The target is a winged helix domain-containing protein from Streptomyces.

Target sequence: MSPRSANQSVGRMVPSLPYIDAVPVDGGLRVRLTTARAVLDVGDDTVTLSAAGSTFEFAPAAEAVLRPLVDGRTVDLAALADAAGLVLEDVAGLVQELVAGQAATVGSLL

Starting antibody Fv, numbered sequentially along each chain: VH: QVHLVQSGSELKKPGASVKVSCKASGYTLTYYSIKWVRQAPGQGLEWMGWINANTRKPAYAQGFTGRFVFSLDTSVDTAFLEISSLKTEDTGIYYCATNDYLLRPGSLAVKKTNDVWGRGTLVTVSS VL: QSVLTQPPSASGTPGQSVNISCSGSSSNIGKRDVYWYQQLPGTAPKLLIYRNNERPSGVPDRFSGSKSDTSASLAISGLRSEDEADYYCATVDPSGSPKLFGGGTKLTVL

This is the structural model for those sequences.
């Protein structure tokens, strides 16, 4: 596995994560929440995650993706998609929202 | 376009059972929840609960935890409400409802919430 | 035991503004999102306001919502005859149950 390019902009402003702009549709990518103090509110309309000072509102199918993460697990995207009965693109997109809001971290080596 | 089509009116005697159907078209049911609402004649709305179509797990409002059962058949995108041991006070219109979200592209993230309701099923329980 | 109280009726003339109140408590309205539903005569309800003051697509901005710690209000400006309907507030019960409806307000446009 190639190391992340250490020669990209390292000296001046260190990027937070290599995936901050986009989470690839890659089933081997692993994800966890950045906080142990996340709250998941499951309603009849939406599922709302409160974490890292942000709130995120998702369709009800997202509960099956979010629950393992709120329980403190680090899980690969393929396992989340399979357990939730969702296509991998939807899981990657959901995780992109969390990464953009600094509520999740992703990486192949997590 | 999302639509919910409910089954027709029912006339029942006390002690019987009824099963109301709510068929969804125009979207993937397993992404959403189906809500059930009762309205007795001349009365307000009562929130009965919902069923998550992904997990198939129902949630019932207080007062609806006994004789009322929510279920799904996702092969035909249909939700069901079954009421057993019918009482005359069960007379009313039973609505199903769901959401027609505006989602962010390629994501489950909600931009705006909208709702869709069935037209209602009248259940009359009379001796 | 959570109760949402609405006046049984309200009225106004075309072009006026009207407010419909919804009285609850700090344990429901103060902590939980408020929803408003419109029910035109002989029809199913429809969502008018969610998350206290948000409008679904297609709901005109002359409908607006607000709340305090113990009460919520639906404001309708520029009244029209088609606004004659029943209006219900709702919020999530503090116990985490499905929504709880207020008793409803019948709006007459004279």
């Amino acid at each position: 596995m190639s190391p992340r390019s250490a020669n990209q902009s390292v000296g001046r402003m260190v990027p937070s994560l290599p995936y901050i702009d986009a989470v690839p549709v890659d089933g081997g990518l692993r994800v966890r929440l950045t906080t142990a103090r996340a709250v998941l509110d499951v309603g009849d309309d939406t599922v709302t995650l409160s974490a890292a000072g942000s709130t995120f509102e998702f369709a009800p199918a997202a509960e099956a993706v979010l629950r393992p993460l709120v329980d403190g697990r680090t899980v690969d995207l393929a396992a989340l998609a399979d357990a939730a009965g969702l296509v991998l693109e939807d899981v990657a997109g959901l995780v992109q929202e969390l990464v953009a809001g600094q509520a999740a971290t992703v990486g192949s080596l997590l | 376009q999302v639509h919910l089509v409910q089954s027709g009116s029912e006339l029942k005697k006390p002690g019987a059972s009824v099963k109301v159907s709510c068929k969804a078209s125009g979207y993937t049911l397993t992404y959403y929840s189906i809500k059930w609402v009762r309205q007795a004649p001349g009365q307000g709305l009562e929130w009965m609960g919902w069923i998550n179509a992904n997990t198939r797990k129902p949630a019932y409002a207080q007062g609806f935890t006994g004789r009322f059962v929510f279920s799904l058949d996702t092969s035909v995108d249909t939700a069901f409400l079954e009421i057993s041991s019918l009482k005359t006070e069960d007379t009313g219109i039973y609505y199903c409802a769901t959401n027609d979200y505006l989602l962010r592209p390629g994501s489950l993230a909600v931009k705006k919430t909208n709702d869709v309701w069935g037209r209602g099923t009248l259940v009359t329980v009379s001796s | 035991q959570s109760v949402l109280t609405q006046p049984p009726s309200a009225s106004g003339t075309p072009g006026q503004s009207v407010n419909i109140s919804c009285s609850g408590s700090s344990s429901n309205i103060g902590k939980r999102d408020v929803y408003w539903y419109q029910q035109l005569p002989g029809t199913a309800p429809k969502l008018l306001i969610y998350r206290n003051n948000e409008r679904p697509s297609g709901v005109p901005d002359r409908f607006s919502g607000s709340k305090s710690d113990t009460s919520a209000s639906l404001a309708i400006s520029g009244l029209r005859s088609e606004d004659e309907a029943d209006y219900y507030c709702a919020t999530v019960d503090p116990s985490g149950s499905p929504k709880l409806f207020g008793g409803g307000t019948k709006l007459t446009v004279l």

All structures and effects described here come from computational prediction, and real binding may differ.

What happens with leucine in place of VH Thr113, in CDR-H3?

Prediction: This mutation is predicted to strengthen binding. Threonine only grazes the target's Thr46, whereas leucine rests against its Asp45. The longer nonpolar side chain probably adds a close fit there, enough to offset the packing lost between VL Arg51 and target Glu57. The variant becomes the incumbent, the best design so far and the base for further mutations.

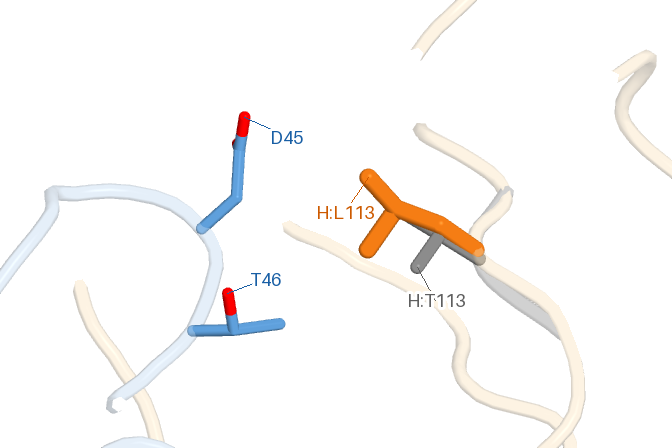
Leucine in place of VH Thr113 near target Asp45 and Thr46, with the old side chain gray, the new one orange and target residues blue. Here and below, any dashes link polar atoms that lie close in one sampled model; the text goes by what most predictions agree on, which may be fewer bonds.

How does the incumbent fare with alanine in place of VH Leu108, in CDR-H3?

Prediction: Expected binding weakens sharply, and the antibody can no longer be placed reliably on the target. Leu108 makes a backbone hydrogen bond with target Ala59 and lies against Ala62 and Asp90. Alanine could make the same bond, so the likely cost is the missing hydrophobic bulk. Leucine stays.

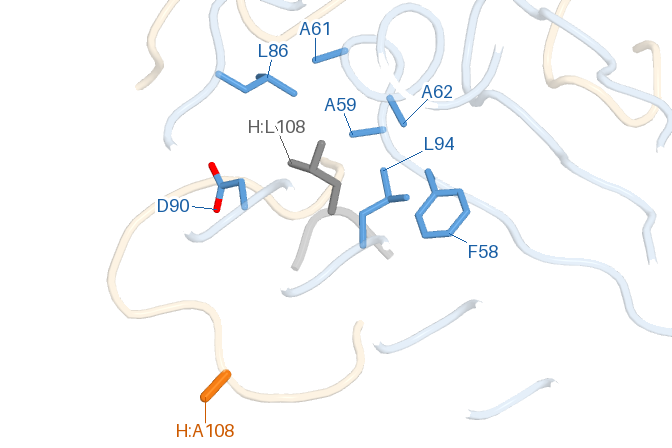
Alanine in place of VH Leu108, overlaid on the earlier pose, near target Ala59, Ala62 and Asp90.

What about isoleucine in place of VH Asn54, arginine in place of VH Val110 and asparagine in place of VL Lys99?

Prediction: Together they are predicted to weaken binding greatly, leaving no dependable pose. In the incumbent, Asn54 of CDR-H2 hydrogen-bonds to the backbone of target Ala84, Val110 of CDR-H3 fits against target Thr46, Glu57 and Phe58, and Lys99 of CDR-L3 forms salt bridges with target Asp44 and Asp45. Losing a polar group, a compact fit or a positive charge could each do harm. None of the mutations is kept.

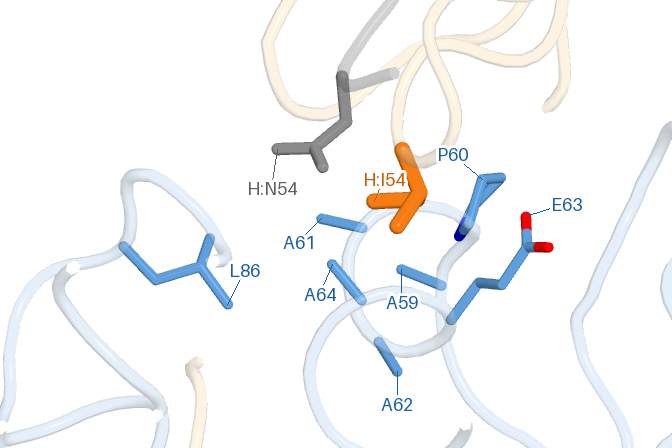
Isoleucine in place of VH Asn54, overlaid on the earlier pose, near target Pro60, Ala61 and Glu63.

What is the effect of phenylalanine in place of VH Ser107, in CDR-H3?

Prediction: The model expects weaker binding. Serine sits close against Gly93 in a target helix, while phenylalanine only brushes Asp90, Gly93 and Leu94. VL Arg51 regains its packing with target Glu57, but VH Asn52 loses a hydrogen bond to target Glu63. The ring seems to find no pocket on the helix, and serine is retained.

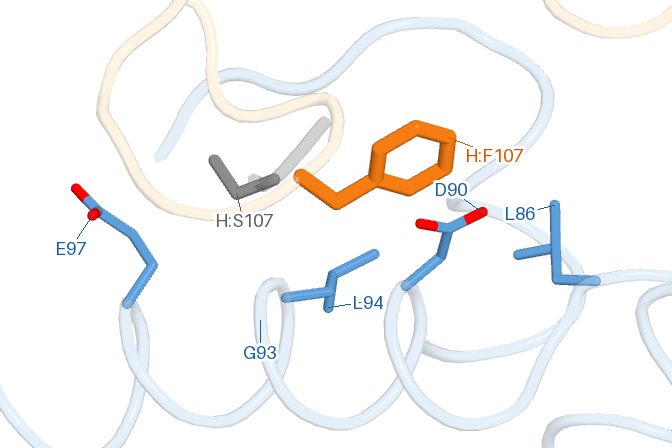
Phenylalanine in place of VH Ser107 near target Asp90, Gly93 and Leu94.

What follows from tyrosine in place of VH Lys35, glycine in place of VH Tyr101 and alanine in place of VH Ser107?

Prediction: Modelled binding is much weaker, with no trustworthy arrangement of the complex. Lys35 of CDR-H1 hydrogen-bonds to the backbone of target Asp44 and forms a salt bridge with Asp45. Tyr101 of CDR-H3 bonds to the Asp45 backbone and covers target Ala59 and Pro60. Removing that charge and that ring probably matters more than the modest change at 107, though this variant cannot separate them. The incumbent stands.

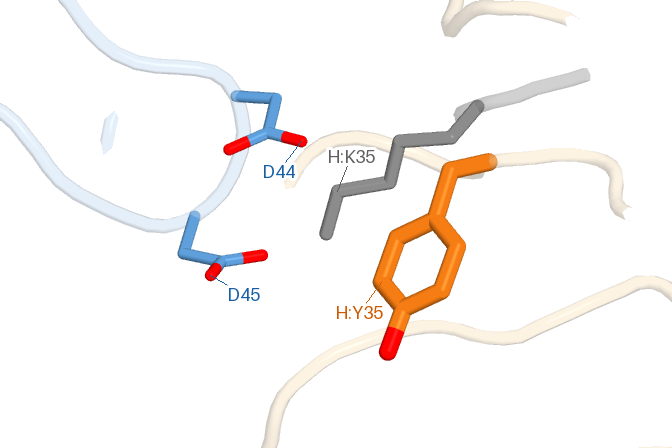
Tyrosine in place of VH Lys35 beside target Asp44 and Asp45.

How does leucine in place of VH Val110 affect the complex?

Prediction: It is predicted to weaken binding. Leucine keeps the backbone hydrogen bond and the contact with target Glu57, but loses valine's contacts with Thr46 and Phe58. Valine branches close to the backbone, a shape that suits extended chains and may fit better alongside this target strand. Valine remains.

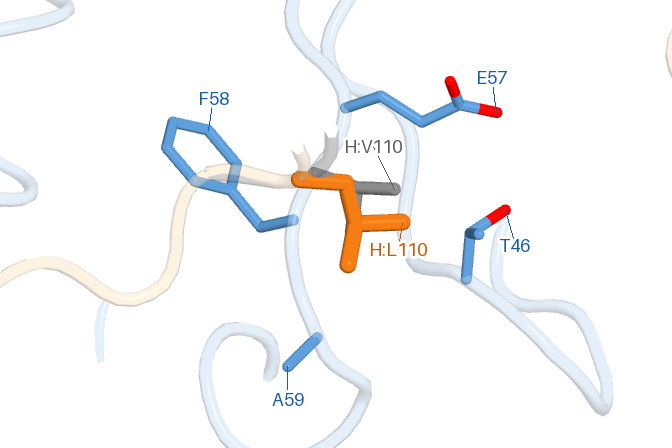
Leucine in place of VH Val110 near target Thr46, Glu57 and Phe58.

What if the variant has histidine in place of VH Tyr31, arginine in place of VH Lys35 and phenylalanine in place of VH Ser107?

Prediction: A large weakening of binding is expected, and the pose becomes uncertain. Tyr31 of CDR-H1 pairs its backbone with target Ala61, leans on Leu86 and hydrogen-bonds to Asp90, which the shorter histidine may not reach. Arginine preserves the charge at 35 but changes its shape. Phe107 is already unfavorable alone, and the deeper loss here suggests further harm from the CDR-H1 mutations. All are dropped.

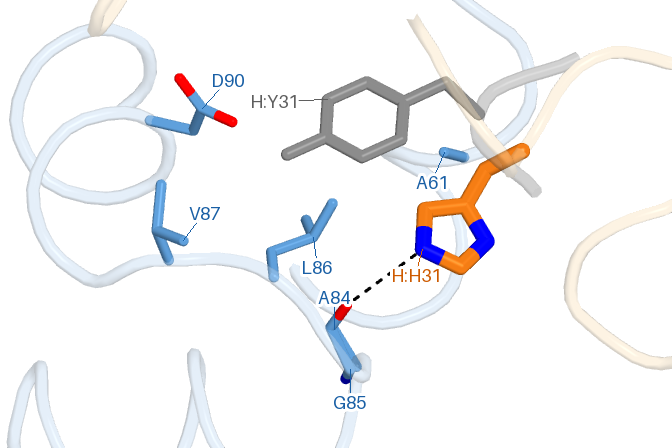
Histidine in place of VH Tyr31 near target Ala61, Leu86 and Asp90.

What comes of tyrosine in place of VH Asn54, isoleucine in place of VH Val110 and arginine in place of VH Leu113?

Prediction: The combination is predicted to weaken binding markedly. Yet Tyr54 keeps the bond to the target's Ala84 backbone and reaches Ala64, Ile110 adds target Ala59 to valine's contacts, and Arg113 forms salt bridges with target Asp45 and Glu57. Elsewhere, VH Lys35 and Asn52 lose their hydrogen bonds to target Asp44 and Glu63, and VH Trp50 leaves target Val42. The contacts do not readily explain so large a drop, and the incumbent is unchanged.

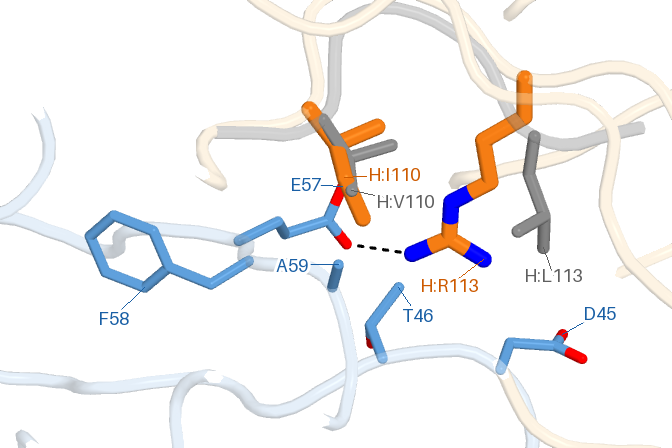
Isoleucine in place of VH Val110 and arginine in place of VH Leu113 near target Asp45, Glu57 and Phe58.

How does a variant do with tyrosine in place of VH Asn54, glutamate in place of VH Gly106 and valine in place of VH Leu108?

Prediction: Computed binding weakens severely, and no credible pose emerges. Gly106 of CDR-H3 lies just within reach of target Glu89, Asp90 and Gly93, so glutamate would bring bulk and negative charge to an acidic helix. Valine also shortens the side chain at 108. Either could contribute, as could Tyr54, and the variant is set aside.

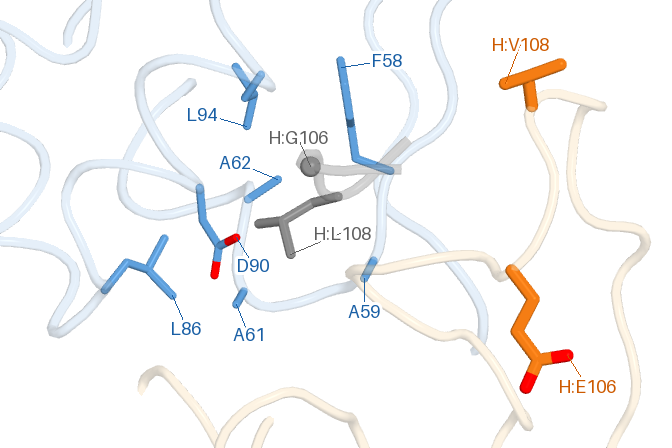
Valine in place of VH Leu108 and glutamate in place of VH Gly106, overlaid on the earlier pose, near target Ala59, Ala62 and Asp90.

What does histidine in place of VH Asn99, in CDR-H3, do?

Prediction: Binding is expected to weaken. Histidine still touches target Asp45 but lacks asparagine's hydrogen bond to it. VL Tyr35 gains a hydrogen bond to that aspartate, while VH Lys35 loses its salt bridge. The ring appears to rearrange the polar network around Asp45 unfavorably, so asparagine stays.

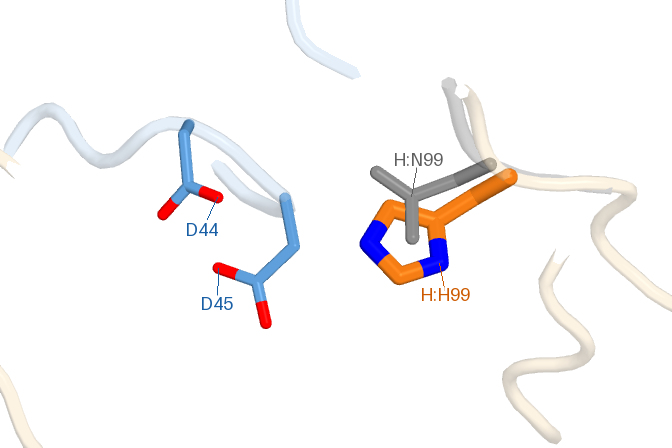
Histidine in place of VH Asn99 beside target Asp44 and Asp45.

What results from phenylalanine in place of VH Trp50, glutamine in place of VH Arg104 and valine in place of VH Leu108?

Prediction: These mutations weaken predicted binding. Phe50 in CDR-H2 covers target Val42, Gly43 and Asp44 as tryptophan does. Neutral Gln104 in CDR-H3 gives up the salt bridge with target Glu97, a plausible but unisolated cost. Val108 keeps the backbone bond to target Ala59 and the contact with Asp90, trading Ala62 for Phe58 and Leu94, so valine here does not by itself rule out a pose. The incumbent holds.

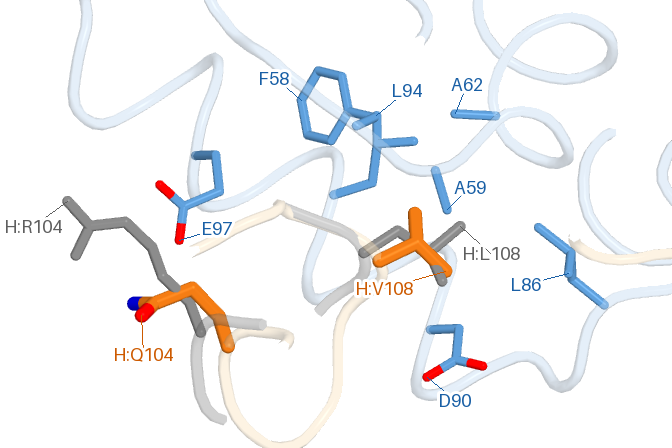
Valine in place of VH Leu108 and glutamine in place of VH Arg104 near target Phe58, Leu94 and Glu97.

And with lysine in place of VH Ser33, serine in place of VH Leu113 and arginine in place of VL Lys99?

Prediction: This variant is predicted to weaken binding substantially. Lys33 in CDR-H1 gains a hydrogen bond to the backbone of target Gly43, but neighboring VH Lys35 loses its hold on target Asp44. Ser113 makes no lasting contact, and VL Arg99 bridges to target Asp45 but no longer to Asp44. A new bond from VH Trp50 to Asp44 apparently does not make up for these losses. Nothing is carried forward.

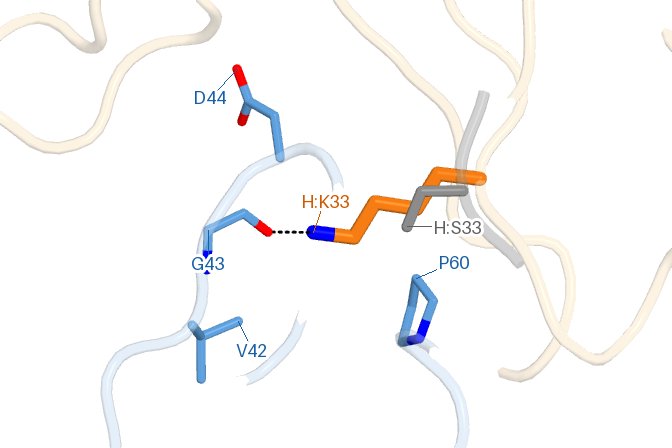
Lysine in place of VH Ser33 near target Gly43, Asp44 and Pro60.

What changes with leucine in place of VH Tyr32, glutamate in place of VL Asp93 and serine in place of VL Pro94?

Prediction: The model expects these to strengthen binding. Position 32 in CDR-H1 only skims target Pro60 before and after, and neither mutated CDR-L3 residue contacts the target steadily. Next to them, however, VL Ser95 now meets target Asp41 and hydrogen-bonds to the Val42 backbone, and VL Gly96 pairs its backbone with Val42. Replacing the rigid proline may let the loop settle there, although no mutation is tested alone. VH Lys35 and Asn52 lose hydrogen bonds to target Asp44 and Glu63, and VH Trp50 leaves Val42. All three mutations pass into the new incumbent.

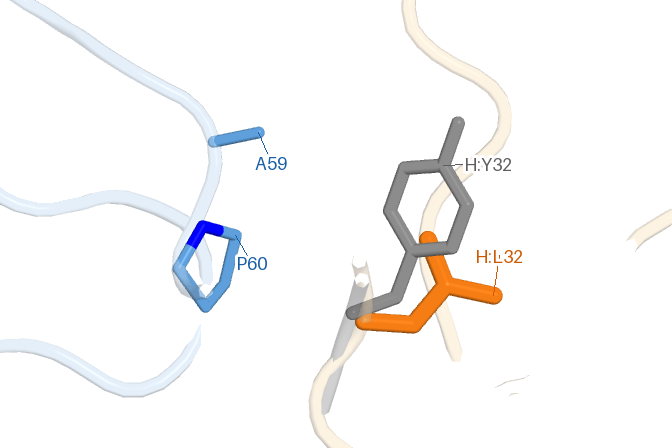
Leucine in place of VH Tyr32 near target Ala59 and Pro60.

How do asparagine in place of VH Tyr31, proline in place of VH Val110 and methionine in place of VH Leu113 play out?

Prediction: Much weaker binding is predicted. Asn31 still touches target Ala61 but loses the backbone bond to it, along with the contacts to Leu86 and Asp90. Proline has no amide hydrogen to donate, and the backbone bond from 110 to target Glu57 disappears. Met113 rests on target Asp45 as leucine does, so the other mutations are the likelier causes. The incumbent is kept.

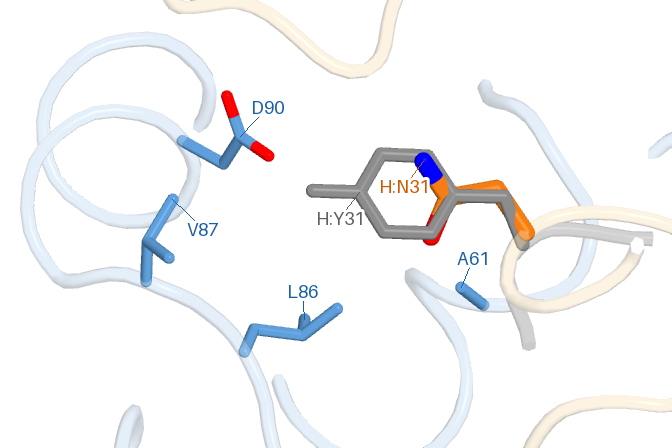
Asparagine in place of VH Tyr31 near target Ala61, Leu86 and Asp90.

Which design comes out best?

It has leucine in place of both VH Tyr32 and VH Thr113, glutamate in place of VL Asp93 and serine in place of VL Pro94. Its interface is modelled with confidence, and it is predicted to bind far more strongly than the starting antibody.

Final sequence: VH: QVHLVQSGSELKKPGASVKVSCKASGYTLTYLSIKWVRQAPGQGLEWMGWINANTRKPAYAQGFTGRFVFSLDTSVDTAFLEISSLKTEDTGIYYCATNDYLLRPGSLAVKKLNDVWGRGTLVTVSS VL: QSVLTQPPSASGTPGQSVNISCSGSSSNIGKRDVYWYQQLPGTAPKLLIYRNNERPSGVPDRFSGSKSDTSASLAISGLRSEDEADYYCATVESSGSPKLFGGGTKLTVL

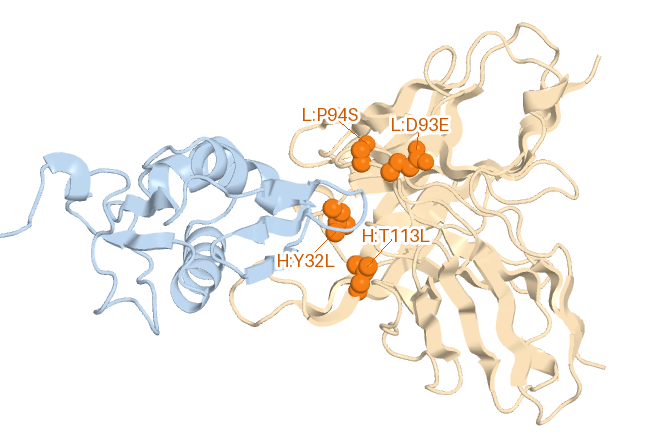
The final complex, with the target pale blue, the antibody pale orange and side chains that differ from the start as orange spheres.

What does this target want from a binder?

The predictions favor a CDR-H3 that pairs its backbone with target Glu57 and Ala59, with hydrophobic leucine at VH 108, compact valine at 110 and small serine at 107 facing target Gly93. Around target Asp44 and Asp45, they favor lysines at VH 35 and VL 99, hydrogen-bonding asparagine at VH 99 and nonpolar leucine at VH 113. The best design also keeps aromatic VH Tyr31, Trp50 and Tyr101, sets VH Arg104 against target Glu97, and brings the CDR-L3 backbone to target Val42, though these features are not tested singly.

The clearest things to avoid are alanine at VH 108, leucine at 110 and a ring at 99 or 107. Proline at VH 110 and a negative charge at VH 106 also look unfavorable, but only on the evidence of combined mutations. Although the site is acidic, every variant that adds positive charge is predicted to bind more weakly, so placement seems to matter more than charge alone.